Engineer: The target is an anticodon-binding domain-containing protein from Mesangiospermae, possibly a single domain of it: MFAILLEHYKGKWPFWLSPRQAIVCPVSEKSQAYGLKVRDLLHDAGYYVDADLSDRKIDKKVREAQLAQYNYILVVGEKEAVTGQVSVRVRDKAEHSVMNTEDLLTHFKAEIAAYH

The starting minibinder has 71 residues: GVIRELEELIKKISKENYDDEMIEEFRILVRKVKNDGSERNRRELREFIRREGQLFVGENFERVMELYRRV

Predicted structure:
Amino acid sequence: MFAILLEHYKGKWPFWLSPRQAIVCPVSEKSQAYGLKVRDLLHDAGYYVDADLSDRKIDKKVREAQLAQYNYILVVGEKEAVTGQVSVRVRDKAEHSVMNTEDLLTHFKAEIAAYH
Amino acid sequence: GVIRELEELIKKISKENYDDEMIEEFRILVRKVKNDGSERNRRELREFIRREGQLFVGENFERVMELYRRV
């Protein structure tokens, strides 16, 4: 079973099966605490979420997250920290969206229920 | 025009947490188009924006993609 699924998905796991559902990428040290709060919120809700707390530049963080095939890349800067929002990137989609953390959780729940 | 707006965007992102080598390449490519608006130079700038602009975050992403369509 695992070998068949691994070969089928080639590391591009659907969200409901993914070991790397999301990664939170703070734009700089100024949003790191908020980024951790977002990561912990999603983790406590049962999702596999990492946080890139390195001092790398934001474009490098996003590139590495894309190469690692995270289903969601969650970018948070100072604006997001003040408004309680997250900039959301979906793997293989060009569009970006902004949503608060409550809406993000609702979105993730819907994606699991739909087997996406 | 679009070149002046690109220069303003580069100035903005230079004050933010983006990779210095990426910013310098962007600046060079915009300068090349400013000095010589040939299709070759424009194509190189568009290819850079396609490759690197998708890594921009927040309003910088929307802005660079808007300008991309005008290059």

Where do they meet?

Analyst: Mainly along a target helix carrying hydrophobic Ile58 and Val62 among polar Asp59, Lys60, Arg63 and Gln66. Target strands add Val75 and Arg89, and target loops add Val27, Lys57 and His96. The binder uses its loop at positions 17 to 19 and the stretch from the end of helix 3 into helix 4. All structures and outcomes here are computed predictions, so real binding may differ.

Engineer: With the starting design as the reference, what does Leu55Ile do?

Analyst: Binder Leu55, in helix 3, rests against target Asp59, Val62 and Arg63. The substitution brings a large predicted loss. The binder cannot be placed reliably, perhaps because isoleucine branches near the backbone and fits this helical position poorly.

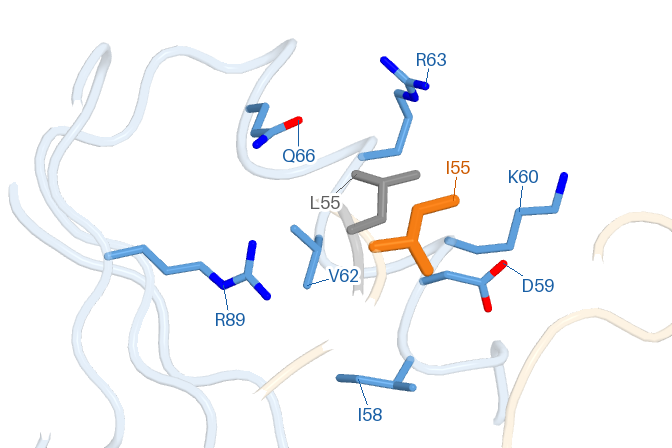
Leu55Ile is overlaid on the reference pose, with the old side chain gray, the new one orange and target residues, including Asp59, Val62 and Arg63, blue. Only one of the repeated predictions is pictured each time, with dashes for its possible hydrogen bonds; only those that persist from model to model count as bonds in the text.

Engineer: What about Asn17Gly?

Analyst: Binder Asn17 hydrogen-bonds to the backbone of target Val27, touches target Lys57 and pairs backbone to backbone with target Ile58. This design ranks far lower. No dependable pose emerges, and glycine probably both removes a side-chain anchor and loosens the loop.

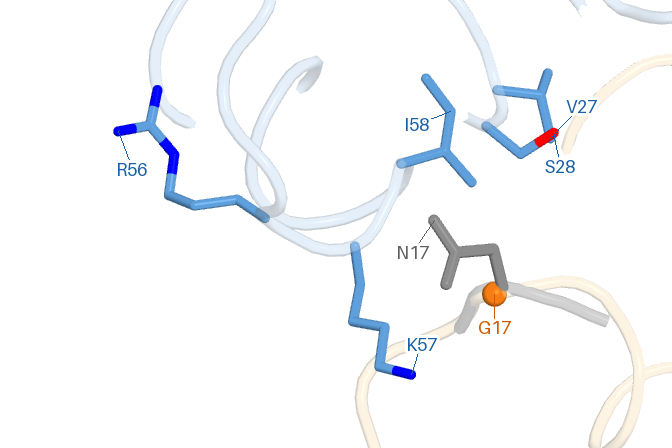
Asn17Gly is shown with target Val27, Lys57 and Ile58.

Engineer: And Tyr18Arg together with Phe56Pro?

Analyst: Both lie in binder loops. Tyr18 leans on target Ile58 and Asp59, while the Phe56 backbone hydrogen-bonds to target Arg89. The pair is far inferior by the score, and its placement is uncertain. Losing an aromatic ring or constraining the backbone with proline could each be responsible.

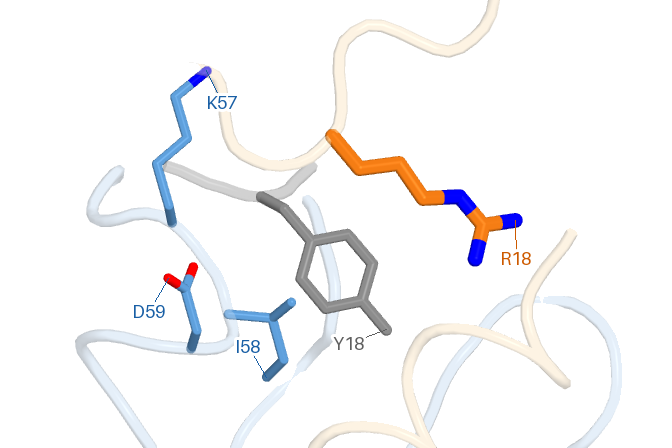
Tyr18Arg is overlaid on the reference pose beside target Lys57, Ile58 and Asp59.

Engineer: How does Arg51Asp fare?

Analyst: Binder Arg51, in helix 3, hydrogen-bonds through its backbone to target Arg63. The design ranks lower. That bond survives, but binder Val57 leaves target Ile58, while binder Met22 meets target Asp59 and binder Glu52 is no longer near it. Aspartate suits helices poorly and may shift the neighboring hydrophobic contacts.

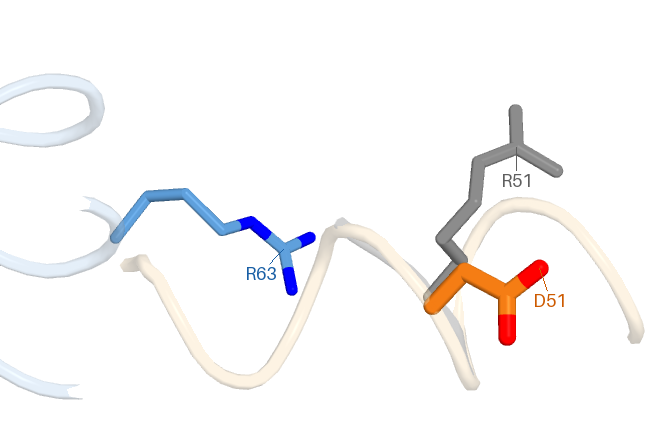
Arg51Asp is shown with target Arg63.

Engineer: What happens with Gln54Met?

Analyst: Binder Gln54, also in helix 3, hydrogen-bonds to target Gln66 and, through its backbone, to target Arg89. The result is a predicted loss, with no trustworthy pose. Methionine is similar in length but lacks the amide, which likely matters for pairing with target Gln66.

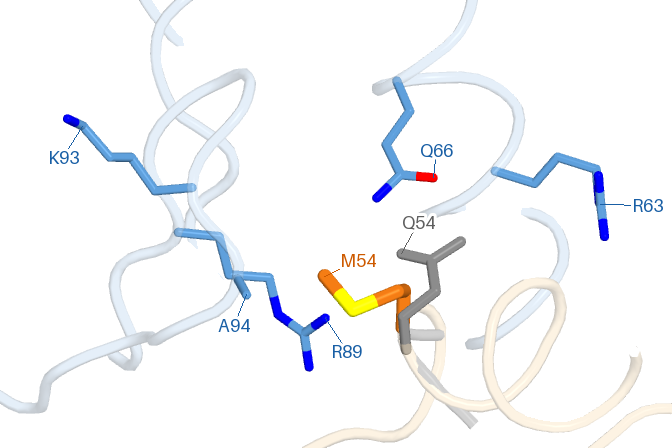
Gln54Met is shown with target Arg63, Gln66 and Arg89.

Engineer: And Val57Phe?

Analyst: Binder Val57, in the loop after helix 3, nestles against target Ile58 and Val75. Phenylalanine ranks far lower. The binder finds no clear position, suggesting that the ring is too bulky for this hydrophobic patch.

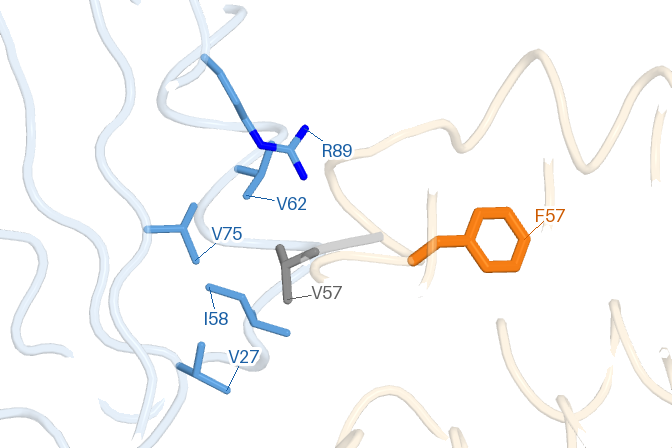
Val57Phe is overlaid on the reference pose near target Ile58, Val62 and Val75.

Engineer: What do Asn17Phe and Phe61Asn do together?

Analyst: Binder Asn17 holds the target backbone at Val27 and Ile58, and binder Phe61, in helix 4, lies against target His96. The predicted loss is large, and the pose is unresolved. One substitution removes a hydrogen-bonding amide and the other an aromatic surface, so either may contribute.

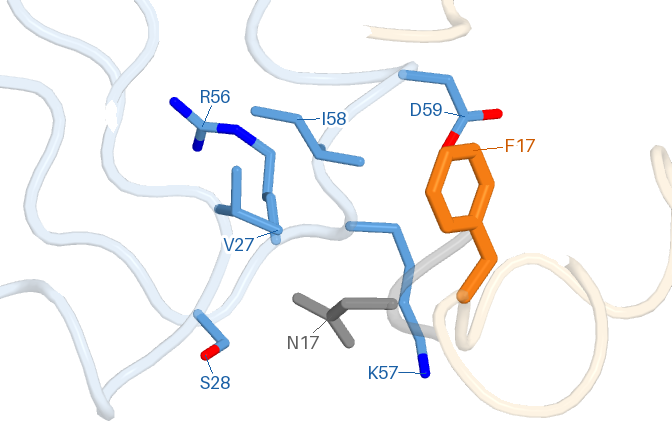
Asn17Phe is overlaid on the reference pose near target Val27, Lys57 and Ile58.

Engineer: What about Leu55Tyr?

Analyst: The reference is still the starting design, whose Leu55 touches target Asp59, Val62 and Arg63. Tyrosine is far superior by the score, and this design becomes the reference. Binder Tyr55 keeps those contacts and also reaches target Gln66. Its ring probably covers more of the target helix, with a hydroxyl that tolerates the polar surroundings.

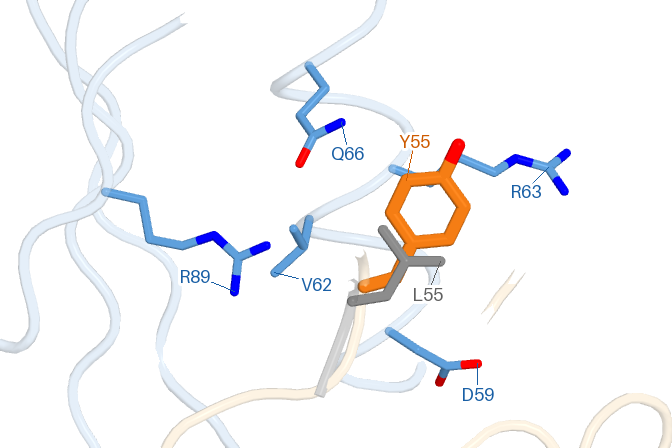
Leu55Tyr is shown with target Asp59, Val62, Arg63 and Gln66.

Engineer: On that reference, how do Asn17Tyr and Phe61Leu fare?

Analyst: Binder Asn17 still bonds to target Val27 and Ile58, and binder Phe61 touches target His96. The design ranks far lower. Binder Tyr17 keeps the backbone pairing and lies against target Val27 and Ser28, but the hydrogen bond to Val27 disappears. Binder Leu61 still meets target His96, while binder Gln54 loses its bond to target Gln66. The missing hydrogen bonds plausibly explain the loss, though neither substitution is isolated.

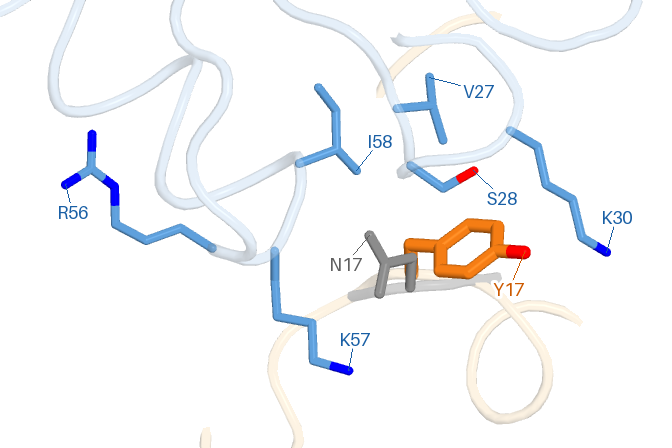
Asn17Tyr is shown with target Val27, Ser28 and Ile58.

Engineer: And Gln54Ser?

Analyst: Binder Gln54 reaches target Gln66 with its side chain and target Arg89 with its backbone. Serine is inferior by the score. Only the backbone bond remains, presumably because serine is too short. Taken with methionine, this suggests that the position needs both reach and a polar tip.

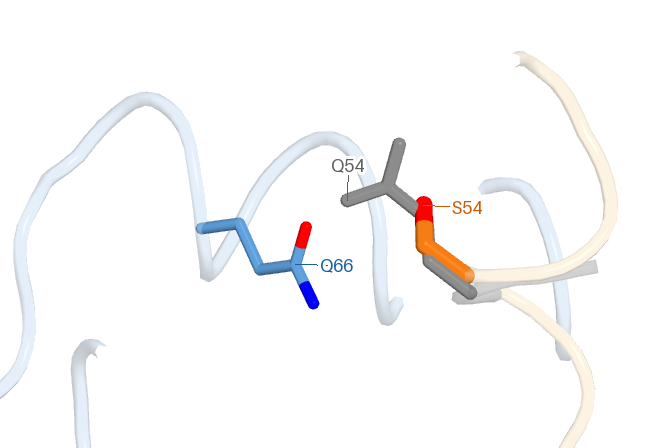
Gln54Ser is shown with target Gln66.

Engineer: What comes of Asn17Met with Val57Trp?

Analyst: Binder Asn17 bonds to target Val27 and Ile58, while binder Val57 sits against target Ile58 and Val75. A large predicted loss follows, without a reliable pose. Methionine cannot reproduce the amide's bonding and tryptophan may crowd the patch, but their effects cannot be separated.

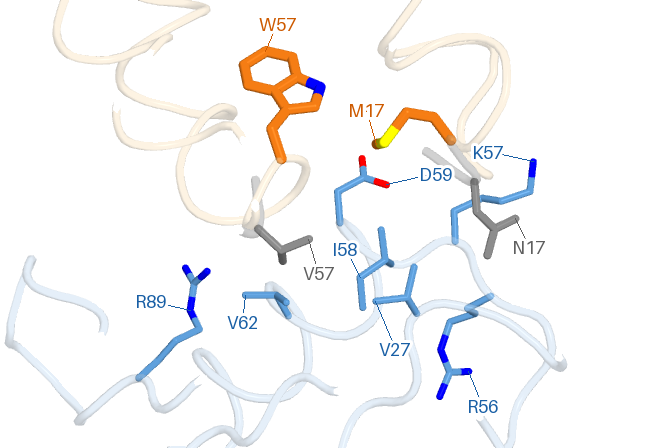
Asn17Met and Val57Trp are overlaid on the reference pose near target Val27, Ile58 and Val62.

Engineer: How about Tyr18Phe with Tyr55Asp?

Analyst: Binder Tyr18 contacts target Ile58 and Asp59, and binder Tyr55 spans the target helix from Asp59 to Gln66. By the score, the pair is far inferior. Its pose is unsettled. Aspartate gives up the ring and may repel target Asp59, although the hydroxyl lost at binder position 18 could also matter.

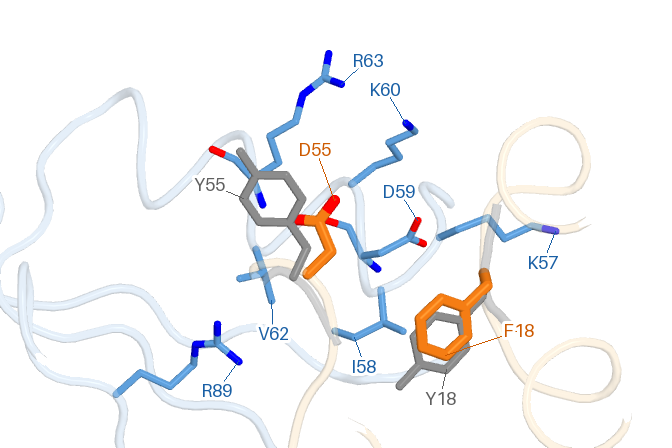
Tyr18Phe and Tyr55Asp are overlaid on the reference pose near target Ile58, Asp59, Val62 and Arg63.

Engineer: And Asn17Tyr with Phe56Tyr?

Analyst: Binder Asn17 bonds to target Val27 and Ile58, and the backbone of binder Phe56 to target Arg89. This design ranks far lower and has no convincing placement. Losing the asparagine is a plausible cause, given the other substitutions there, but an effect of binder Tyr56 cannot be excluded.

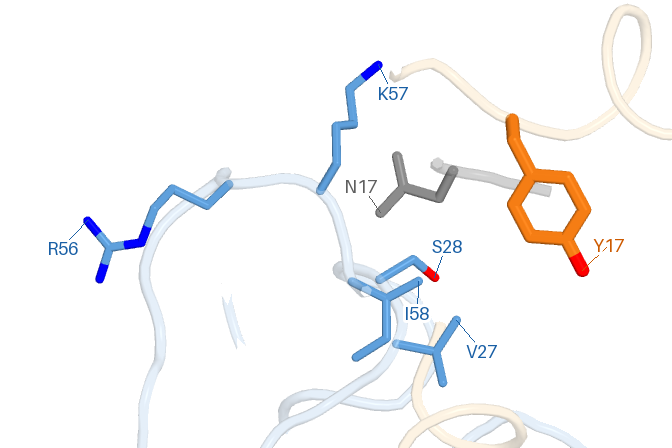
Asn17Tyr is overlaid on the reference pose near target Val27, Ser28 and Ile58.

Engineer: What does Asp20Tyr do?

Analyst: Binder Asp20, in helix 2, only grazes target Lys57. The substitution gives a large predicted loss. Tyrosine makes no lasting target contact, and binder Asn17 gains a hydrogen bond to target Lys57. These contacts do not explain the result, though a negative charge near that lysine may be useful.

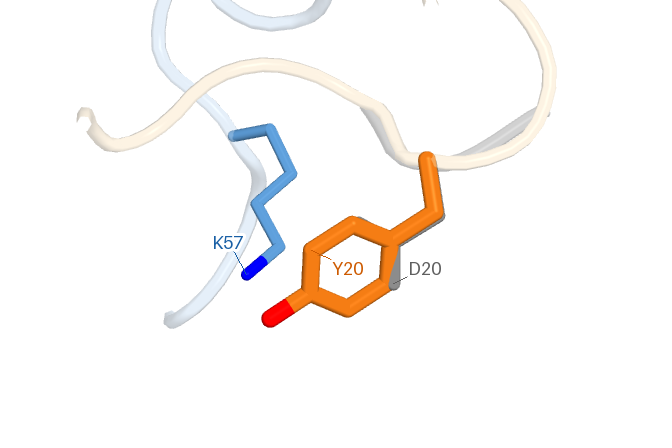
Asp20Tyr is shown with target Lys57.

Engineer: What about Phe61Tyr with Tyr68Leu?

Analyst: Both are in binder helix 4, where Phe61 touches target His96 and Tyr68 has no consistent target contact. The pair gives a predicted gain and joins Tyr55 in the reference. Binder Tyr61 stays against target His96 and adds a hydrogen bond to the backbone of target Ala94. Binder Leu68 makes no regular contact, and binder Asp20 gains a salt bridge to target Lys57. The new hydroxyl is a plausible reason, but neither substitution can be credited alone.

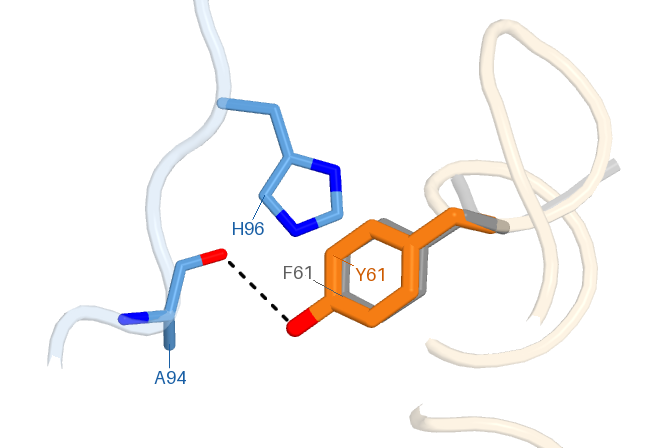
Phe61Tyr is shown with target Ala94 and His96.

Engineer: And Phe56Asp with Val57Tyr?

Analyst: The backbone of binder Phe56 bonds to target Arg89, and binder Val57 fits against target Ile58 and Val75. The design ranks far below the reference, with no dependable pose. Crowding at binder position 57 would fit the phenylalanine and tryptophan results, though aspartate may also disturb the loop.

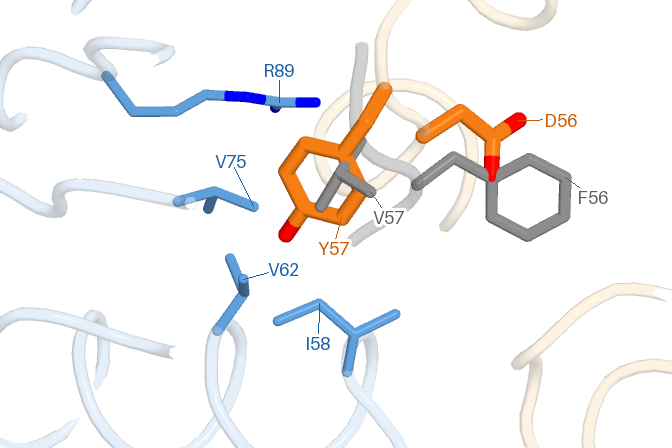
Phe56Asp and Val57Tyr are shown with target Ile58, Val62, Val75 and Arg89.

Engineer: Which design ranks highest overall?

Analyst: The one carrying Leu55Tyr, Phe61Tyr and Tyr68Leu, which is far superior to the start by the score and has a confidently predicted interface: GVIRELEELIKKISKENYDDEMIEEFRILVRKVKNDGSERNRRELREFIRREGQYFVGENYERVMELLRRV

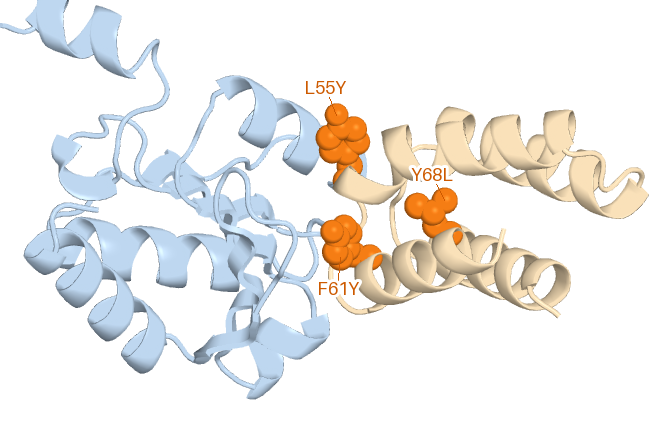
The whole final complex is shown with the target pale blue, the binder pale orange and the side chains that differ from the start as orange spheres.

Engineer: So what does this target want from a binder?

Analyst: The predictions favor tyrosine at binder position 55, spread along the target helix, and a compact hydrophobic valine at 57 against target Ile58 and Val75. They also favor well-placed amides: binder Asn17 for the backbone of target Val27, and binder Gln54 for target Gln66.

Binder Tyr18 against target Ile58 and Asp59, binder Tyr61 by target Ala94 and His96, and binder Phe56 with its backbone bond to target Arg89 also appear suitable, though that evidence comes only from paired substitutions. In the final model, acidic binder Asp20 and Glu59 form salt bridges with target Lys57 and Lys79, respectively.

On the binder, the predictions argue against replacing Asn17, and against aromatic bulk at 57, isoleucine and probably aspartate at 55, short or nonpolar side chains at 54, aspartate at 51 and tyrosine at 20.